User: The target is 2-C-methyl-D-erythritol 2,4-cyclodiphosphate synthase from Candidatus Tachikawaea gelatinosa: MIRIGHGIDVHRLSKNKKLILGGVLVPFSKGCVAHSDGDVVLHSLMDALLGAASIGDIGTIFPNTNPIYKNINSRILLKIVFEKIKKIEFFVGNIDITILLERPKLRNYISKMCMNISEDLSCDIKKINIKATTTEELGFIGREEGIFCETNVLIFDKKYFKKK

The starting binder is this nanobody: QVQLQESGGGLVQAGGSLRLSCTTSGLTGSINLMSWFRQAPGEEREFVGAILPFGGFTDYADSVKGRFTISRDNAKNTFYLQMNSLKTEDTAVYYCAALKDDYVLFTAELVYWGQGTQVTVSS

Co-folded model of the target and the binder:
């Protein structure tokens, strides 16, 4: 069986916050406002994975009302989500991530984001793609008020693959 | 019944060291995360560090990086917080916490907290 998953995450940008994306600290004057580390890339990825597996969403599994998640590194949560995927005998197919962000430019950080995700999911880096785009100065993205991330994933159930 | 018990707190001079223990009992199945938190008087609970039992991945708050180390003794079901180069700002009640997977769809991870142990760092 092949399953698709889709995840979306949005965070407000504010001064005096760190901007952490895909487990990478990106230098900038603003960062995400969040209960955790605000990693919108990893959050959308977790939602996509949980959705593909029909397990729920990040807010249900890791409710932000619980102090154990305050300021938590989202790579920890991603590794926990991957353990859930493995337990139901699924593995990751491919991952396609789109980041909508007016500034800063992300080109120099994307490779490290892919490496982090590859490590956390034990997934070949060739199965992971990350792209960034602006909204041409339009809307809340263009005004640098927030950041949006969308992730699509495929997962596979090994039970449905047979030798020919 | 799941129980987490901290021990090893006490009074120590600045620059000193202390090792806290968190012993788990009645905890069956997979533990996804073991964490240490601390709370100073009048403050909110603050993340100190965490360890993923599988693979040994650790993460620490910036305020304690390089000074504190989390480790596990698998044989004793015990997690440790080694605190070195202690500062007066490290004075707090220290709590251990655990996440456990309950394998129920659309539900939160199970969260367990210890009762806390006092650490006091004098100048």
């Amino acid at each position: 069986m092949i399953r698709i998953g889709h995840g979306i995450d949005v965070h407000r940008l504010s001064k005096n916050k760190k901007l952490i994306l895909g487990g990478v600290l990106v230098p900038f004057s603003k960062g995400c406002v969040a209960h955790s580390d605000g990693d919108v890339v990893l959050h959308s990825l977790m939602d996509a994975l949980l959705g593909a597996a029909s397990i729920g969403d990040i807010g249900t599994i890791f409710p932000n009302t619980n102090p154990i998640y305050k300021n938590i590194n989202s790579r920890i949560l991603l590794k926990i989500v991957f353990e859930k995927i493995k337990k139901i005998e699924f593995f990751v197919g491919n991952i396609d991530i789109t980041i909508l962000l007016e500034r800063p430019k992300l080109r120099n950080y994307i490779s490290k984001m892919c490496m982090n995700i590859s490590e956390d999911l034990s997934c070949d880096i060739k199965k992971i793609n990350i792209k960034a785009t602006t909204t041409e100065e339009l809307g809340f993205i263009g005004r640098e008020e927030g950041i949006f991330c969308e992730t699509n994933v495929l997962i596979f159930d090994k039970k449905y693959f047979k030798k020919k | 019944q799941v129980q987490l018990q901290e021990s090893g707190g006490g009074l120590v001079q600045a620059g000193g060291s202390l090792r806290l223990s968190c012993t788990t009992s009645g905890l069956t199945g997979s533990i996804n995360l073991m964490s240490w938190f601390r709370q100073a008087p009048g403050e909110e609970r603050e993340f100190v560090g965490a360890i993923l039992p599988f693979g040994g991945f650790t993460d620490y708050a910036d305020s304690v990086k390089g000074r504190f180390t989390i480790s596990r003794d698998n044989a004793k079901n015990t997690f440790y917080l080694q605190m070195n180069s202690l500062k007066t700002e490290d004075t707090a009640v220290y709590y251990c916490a655990a996440l456990k997977d309950d394998y129920v769809l659309f539900t939160a991870e199970l969260v367990y907290w210890g009762q806390g142990t006092q650490v006091t760092v004098s100048s």

Where do they meet?

Reply: All structures and binding outcomes here come from prediction, not measurement. Numbering runs sequentially along each chain, without an antibody scheme.

The site mixes helices and loops. Target I68 lies against binder F37, A97, L99, V111 and W113, while CDR1 and CDR2 cover a helical face formed by target I76, K79 and I80. Binder E44 and D62 form salt bridges with target K70 and K18 respectively, and binder D101 and E109 both pair with target K84.

User: What does A50W do to the starting design?

Reply: A50W is strongly disfavored by the calculation. In CDR2, A50 only grazes target I76, and with tryptophan there is no reliably placed complex. The large ring probably lacks room.

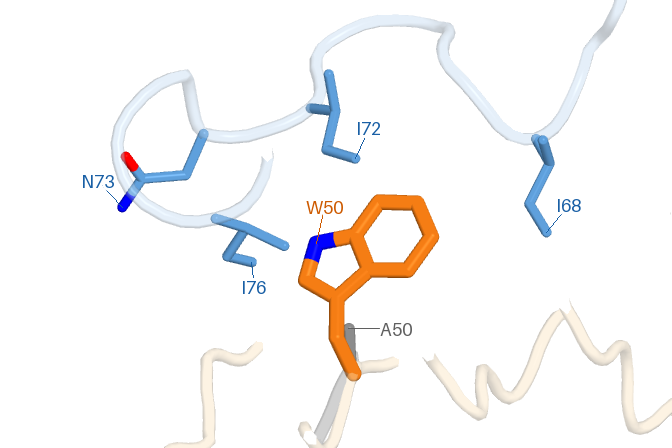
A50W near target I68, I72, N73 and I76, with the old side chain gray, the new one orange and target residues blue. In every panel, a dashed line is a polar contact in that particular model; the discussion ignores those that don't recur across predictions.

User: How about L99F?

Reply: The predicted effect is strongly negative. L99 in CDR3 rests against target I68 and Y69, but the phenylalanine candidate has no dependable docking arrangement. Both residues are hydrophobic, which suggests that size and shape matter here.

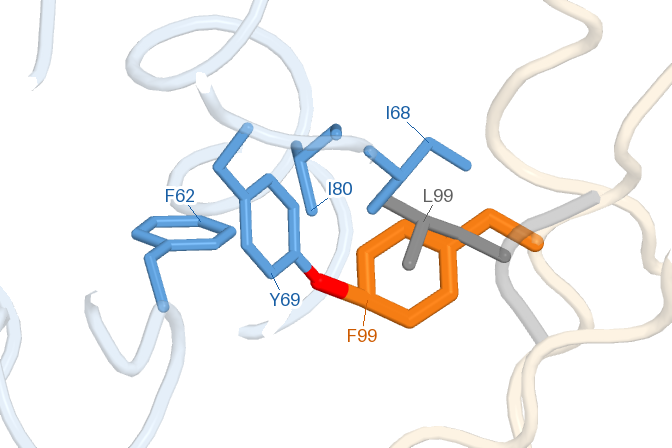
L99F with target F62, I68, Y69 and I80.

User: And D101L?

Reply: The calculation disfavors it. This CDR3 aspartate forms a salt bridge with target K84, whereas leucine simply lies against the lysine. Binder E109 gains packing against target I61, apparently too little to compensate.

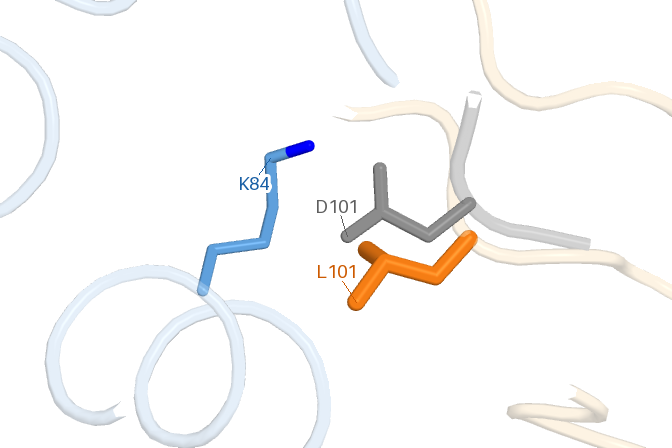
D101L beside target K84.

User: What happens with L52S?

Reply: L52S has a large negative predicted effect. L52 in CDR2 spans target I76, K79 and I80, and with serine the binder's placement becomes uncertain. A small polar side chain probably cannot cover that greasy helical face.

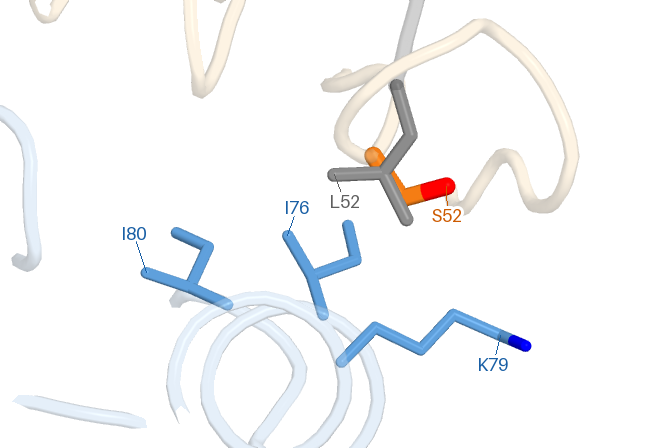
L52S with target I76, K79 and I80.

User: What about T107R?

Reply: T107R is favored by the calculation, and this candidate replaces the start as the best design so far. At this CDR3 position, threonine and arginine alike only brush target T60 and I61, so the contacts do not explain the gain.

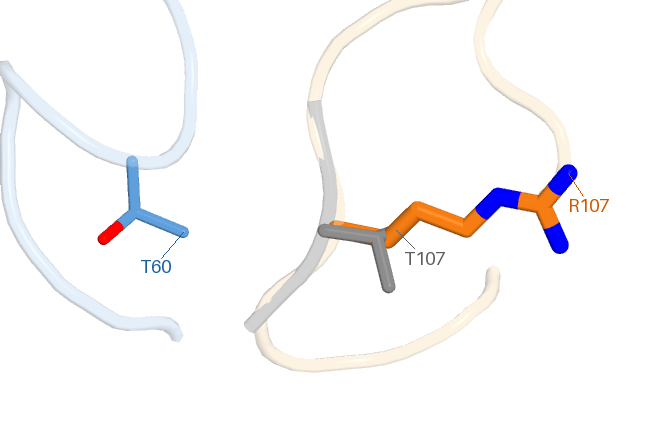
T107R near target T60.

User: Suppose N32W, L33I and Y103D are added together.

Reply: Their combined predicted effect is negative, so none is kept. In CDR1, W32 loses the contact N32 has with target I80, and position 33 moves from target I76 to I68. In CDR3, D103 replaces tyrosine's hydrogen bond to target K87 with a salt bridge.

The whole binder also shifts, picking up target N71 and I72 but losing, among other contacts, the bridge from binder E44 to target K70. No single edit can be blamed.

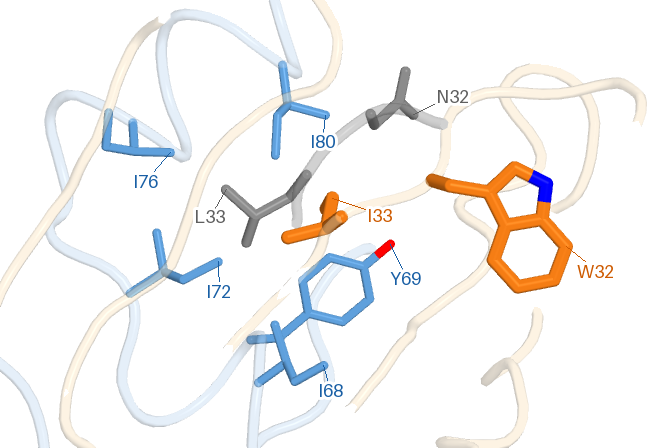
L33I and N32W with target I68, Y69, I72, I76 and I80.

User: How does V111T fare?

Reply: The predicted effect is positive, and V111T joins T107R in the best design so far. V111 in CDR3 touches target N66 and I68. Threonine has a similar shape and keeps the I68 contact while hydrogen bonding to N66. Its partly polar character plausibly suits these mixed neighbors.

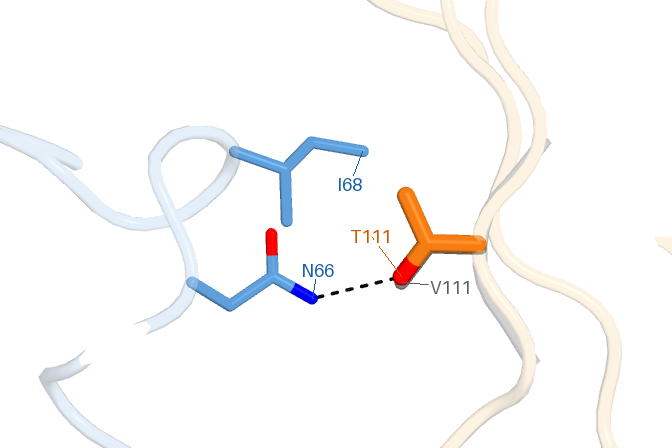
V111T with target N66 and I68.

User: What does S30R do?

Reply: The prediction is essentially unchanged, so the candidate is not adopted. S30 in CDR1 has no lasting contact with the target, while arginine reaches target E83 to form a salt bridge. The cost of shedding water and ordering a long side chain may cancel the attraction.

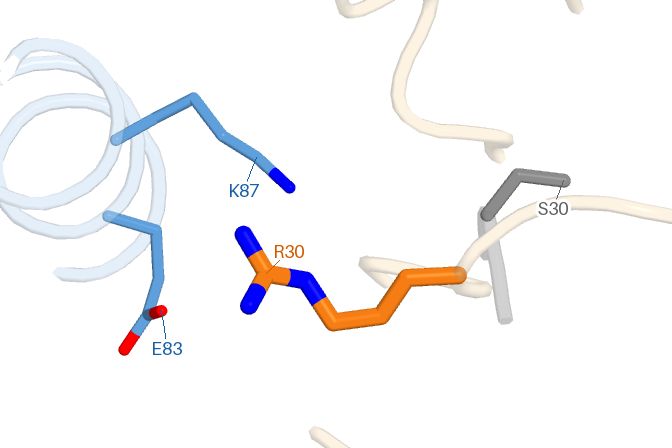
S30R with target E83 and K87.

User: And D101V?

Reply: D101V is disfavored by the calculation. The salt bridge to target K84 disappears, and valine only skims target I80 and K84. Binder N32 also loses target I80. New contacts, including a backbone hydrogen bond from binder D102 to target K84, do not appear to make up the difference.

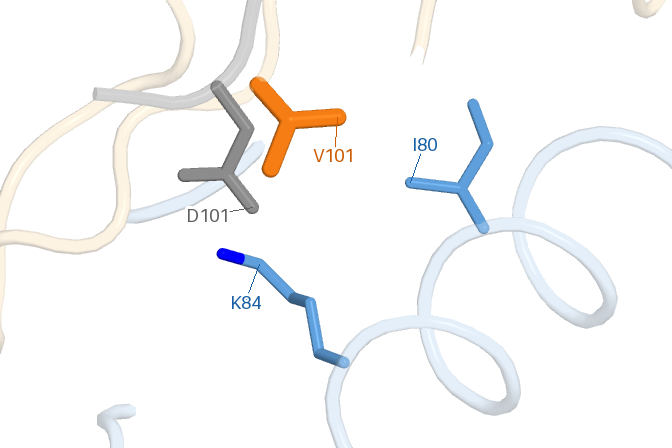
D101V with target I80 and K84.

User: What about D101G at the same position?

Reply: Its predicted effect is neutral, and D101 stays. Glycine gives up the bridge to target K84 and makes no stable contact in its place. Losing the charge alone therefore cannot explain the leucine and valine results. More likely, a branched hydrophobic side chain suits this loop position poorly.

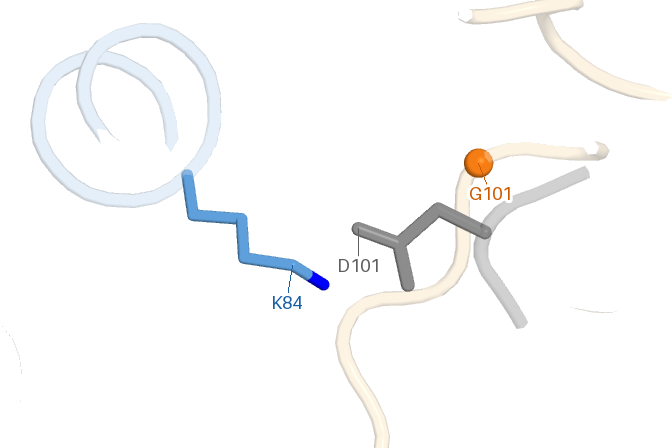
D101G beside target K84.

User: How does D59E compare with the best design so far?

Reply: It is heavily disfavored by the calculation. D59 in CDR2 hydrogen bonds to target N73 and sits against N73 and I76. Glutamate keeps the charge and those same contacts, so they do not account for the drop. Its extra length may strain the fit.

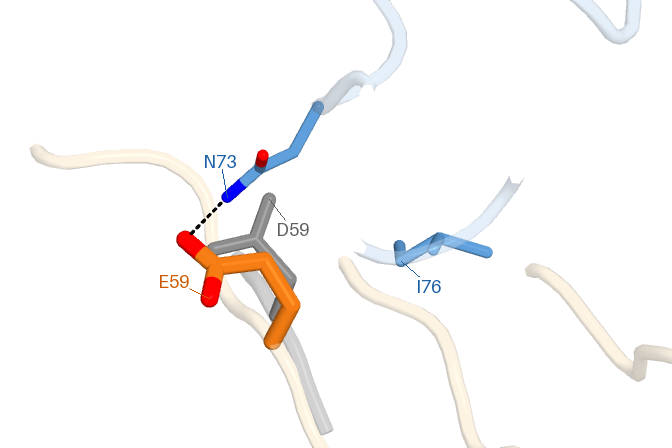
D59E with target N73 and I76.

User: And D59H?

Reply: The predicted effect is again strongly negative. Histidine also retains the hydrogen bond to target N73 and the packing with N73 and I76. Since both larger replacements fare badly despite different chemistry, aspartate's compact geometry may be what counts.

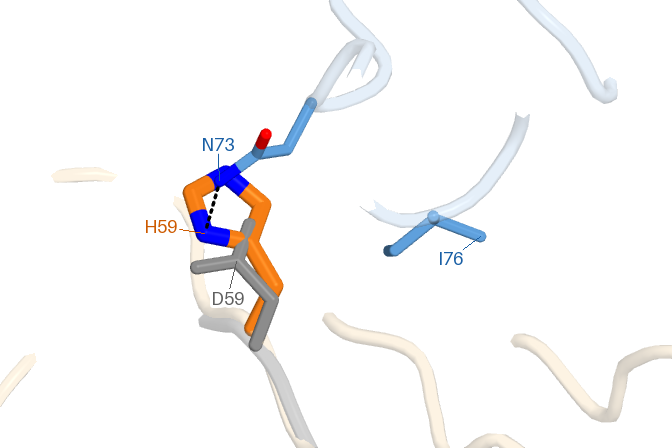
D59H with target N73 and I76.

User: What happens with S35G?

Reply: The calculation shows no real change, and S35 remains. This CDR1 serine lightly touches target I68, and glycine does not. Binder L33 loses target I76 and binder L52 loses target I80, which suggests some tolerance in this packing.

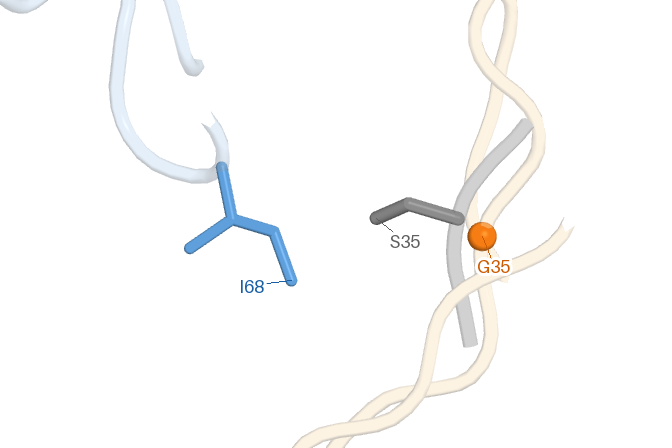
S35G near target I68.

User: What about F57E?

Reply: The calculation strongly disfavors F57E. The CDR2 ring lies across target I76 and K79. Glutamate stays against K79 and forms a salt bridge with it, but leaves I76, as does binder L33. At target K87, binder D101 gains a bridge while binder Y103 loses its packing. The added charge pairs seem a poor trade for hydrophobic coverage.

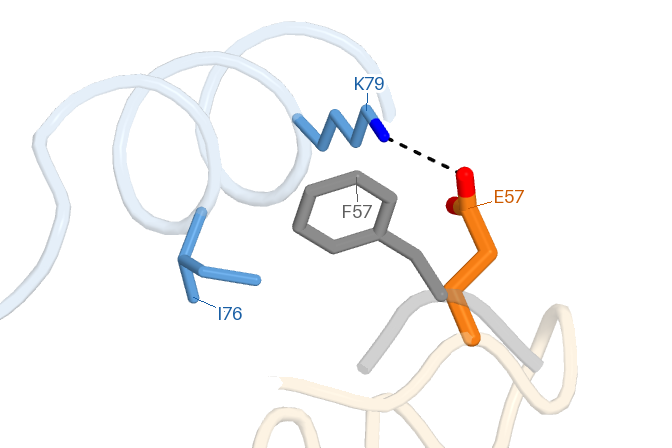
F57E with target I76 and K79.

User: How do S30R, N32L and P53G fare together?

Reply: Their predicted effect is positive, and all three enter the best design so far. In CDR1, R30 adds a salt bridge to target E83, while L32 touches target I80 more lightly than asparagine does. Position 53 in CDR2 has no consistent target contact as either proline or glycine. Elsewhere, binder F57 gains target R75, binder D101 switches from target K84 to K87, and binder L99 and F106 lose target I68 and G56 respectively.

S30R alone is neutral, so the gain presumably involves the other edits or the combination. Glycine might let CDR2 settle differently, but no candidate isolates it.

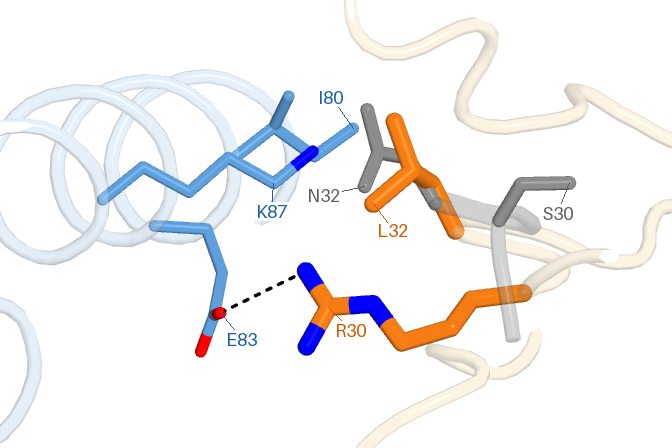
N32L and S30R with target I80, E83 and K87.

User: What does E109L do?

Reply: The prediction stays about level, so E109 is retained. This CDR3 edit exchanges a salt bridge to target K84 for hydrophobic contact with target I61 and F62. Binder D101 and the backbone of F106 take up K84, and F106 also meets target I88, while binder A108 loses target P63. The gains and losses appear to balance.

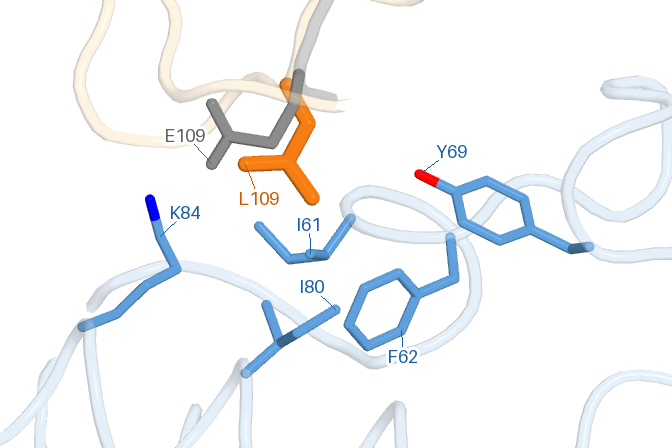
E109L with target I61, F62, Y69, I80 and K84.

User: And L32I, A97L and T111L together?

Reply: This candidate is disfavored by the calculation and is not carried forward. I32 in CDR1 sits more firmly on target I80. In CDR3, L97 keeps alanine's contact with target I68, and L111 keeps I68 while adding target P67. Binder L33 and S35 also close in on I68, but binder W113 loses it, L33 leaves target I76 and A108 leaves target P63. Crowding around I68 is plausible, though the edits cannot be judged separately.

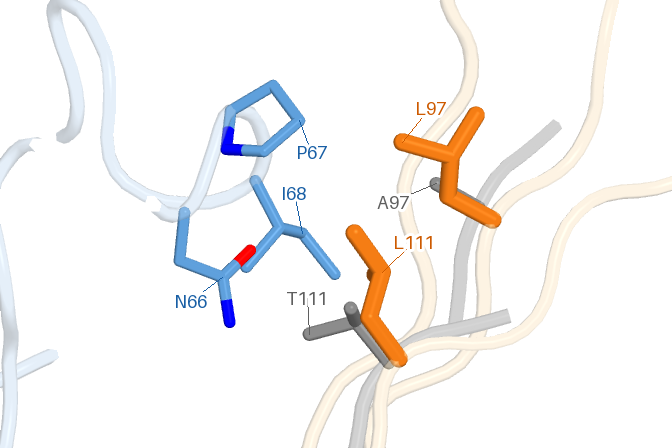
T111L and A97L with target N66, P67 and I68.

User: Which design is best overall?

Reply: The candidate carrying S30R, N32L, P53G, T107R and V111T is strongly favored over the start, and its interface is predicted with confidence. Its sequence is: QVQLQESGGGLVQAGGSLRLSCTTSGLTGRILLMSWFRQAPGEEREFVGAILGFGGFTDYADSVKGRFTISRDNAKNTFYLQMNSLKTEDTAVYYCAALKDDYVLFRAELTYWGQGTQVTVSS

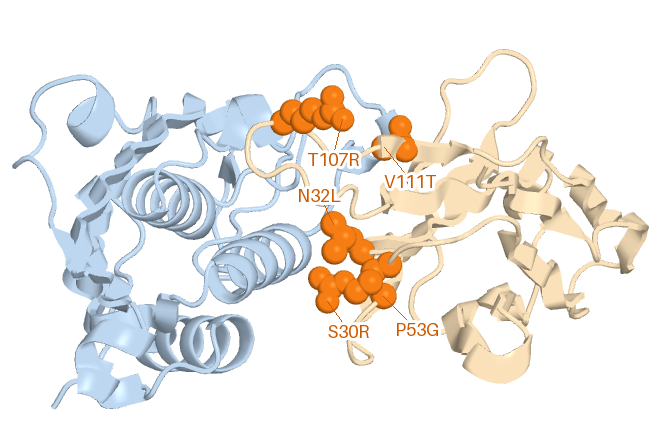
The whole final complex, with the target pale blue, the binder pale orange and side chains that differ from the start as orange spheres.

User: What does this target want from a binder?

Reply: The predictions favor closely fitted hydrophobic coverage of two patches. Binder L33, L52 and F57 cover the helix around target I76, K79 and I80, with leucine preferred to serine at 52 and an aromatic ring to glutamate at 57. Binder F37, A97, L99 and W113 cover target P67 to Y69, and threonine is preferred to valine beside them at 111. Binder 59 does best as a short aspartate against target N73.

Around these patches, binder R30, E44, D62, D101 and E109 pair with target E83, K70, K18, K87 and K84 respectively, although adding or removing a bridge can leave predicted binding unchanged. The calculation also favors R107, and R30, L32 and G53 as a group, without a clear explanation in the contacts.

The predictions argue against bulky rings at binder 50 and 99, larger side chains at 59, branched hydrophobic residues at 101, and giving up coverage of target I76 to gain a salt bridge.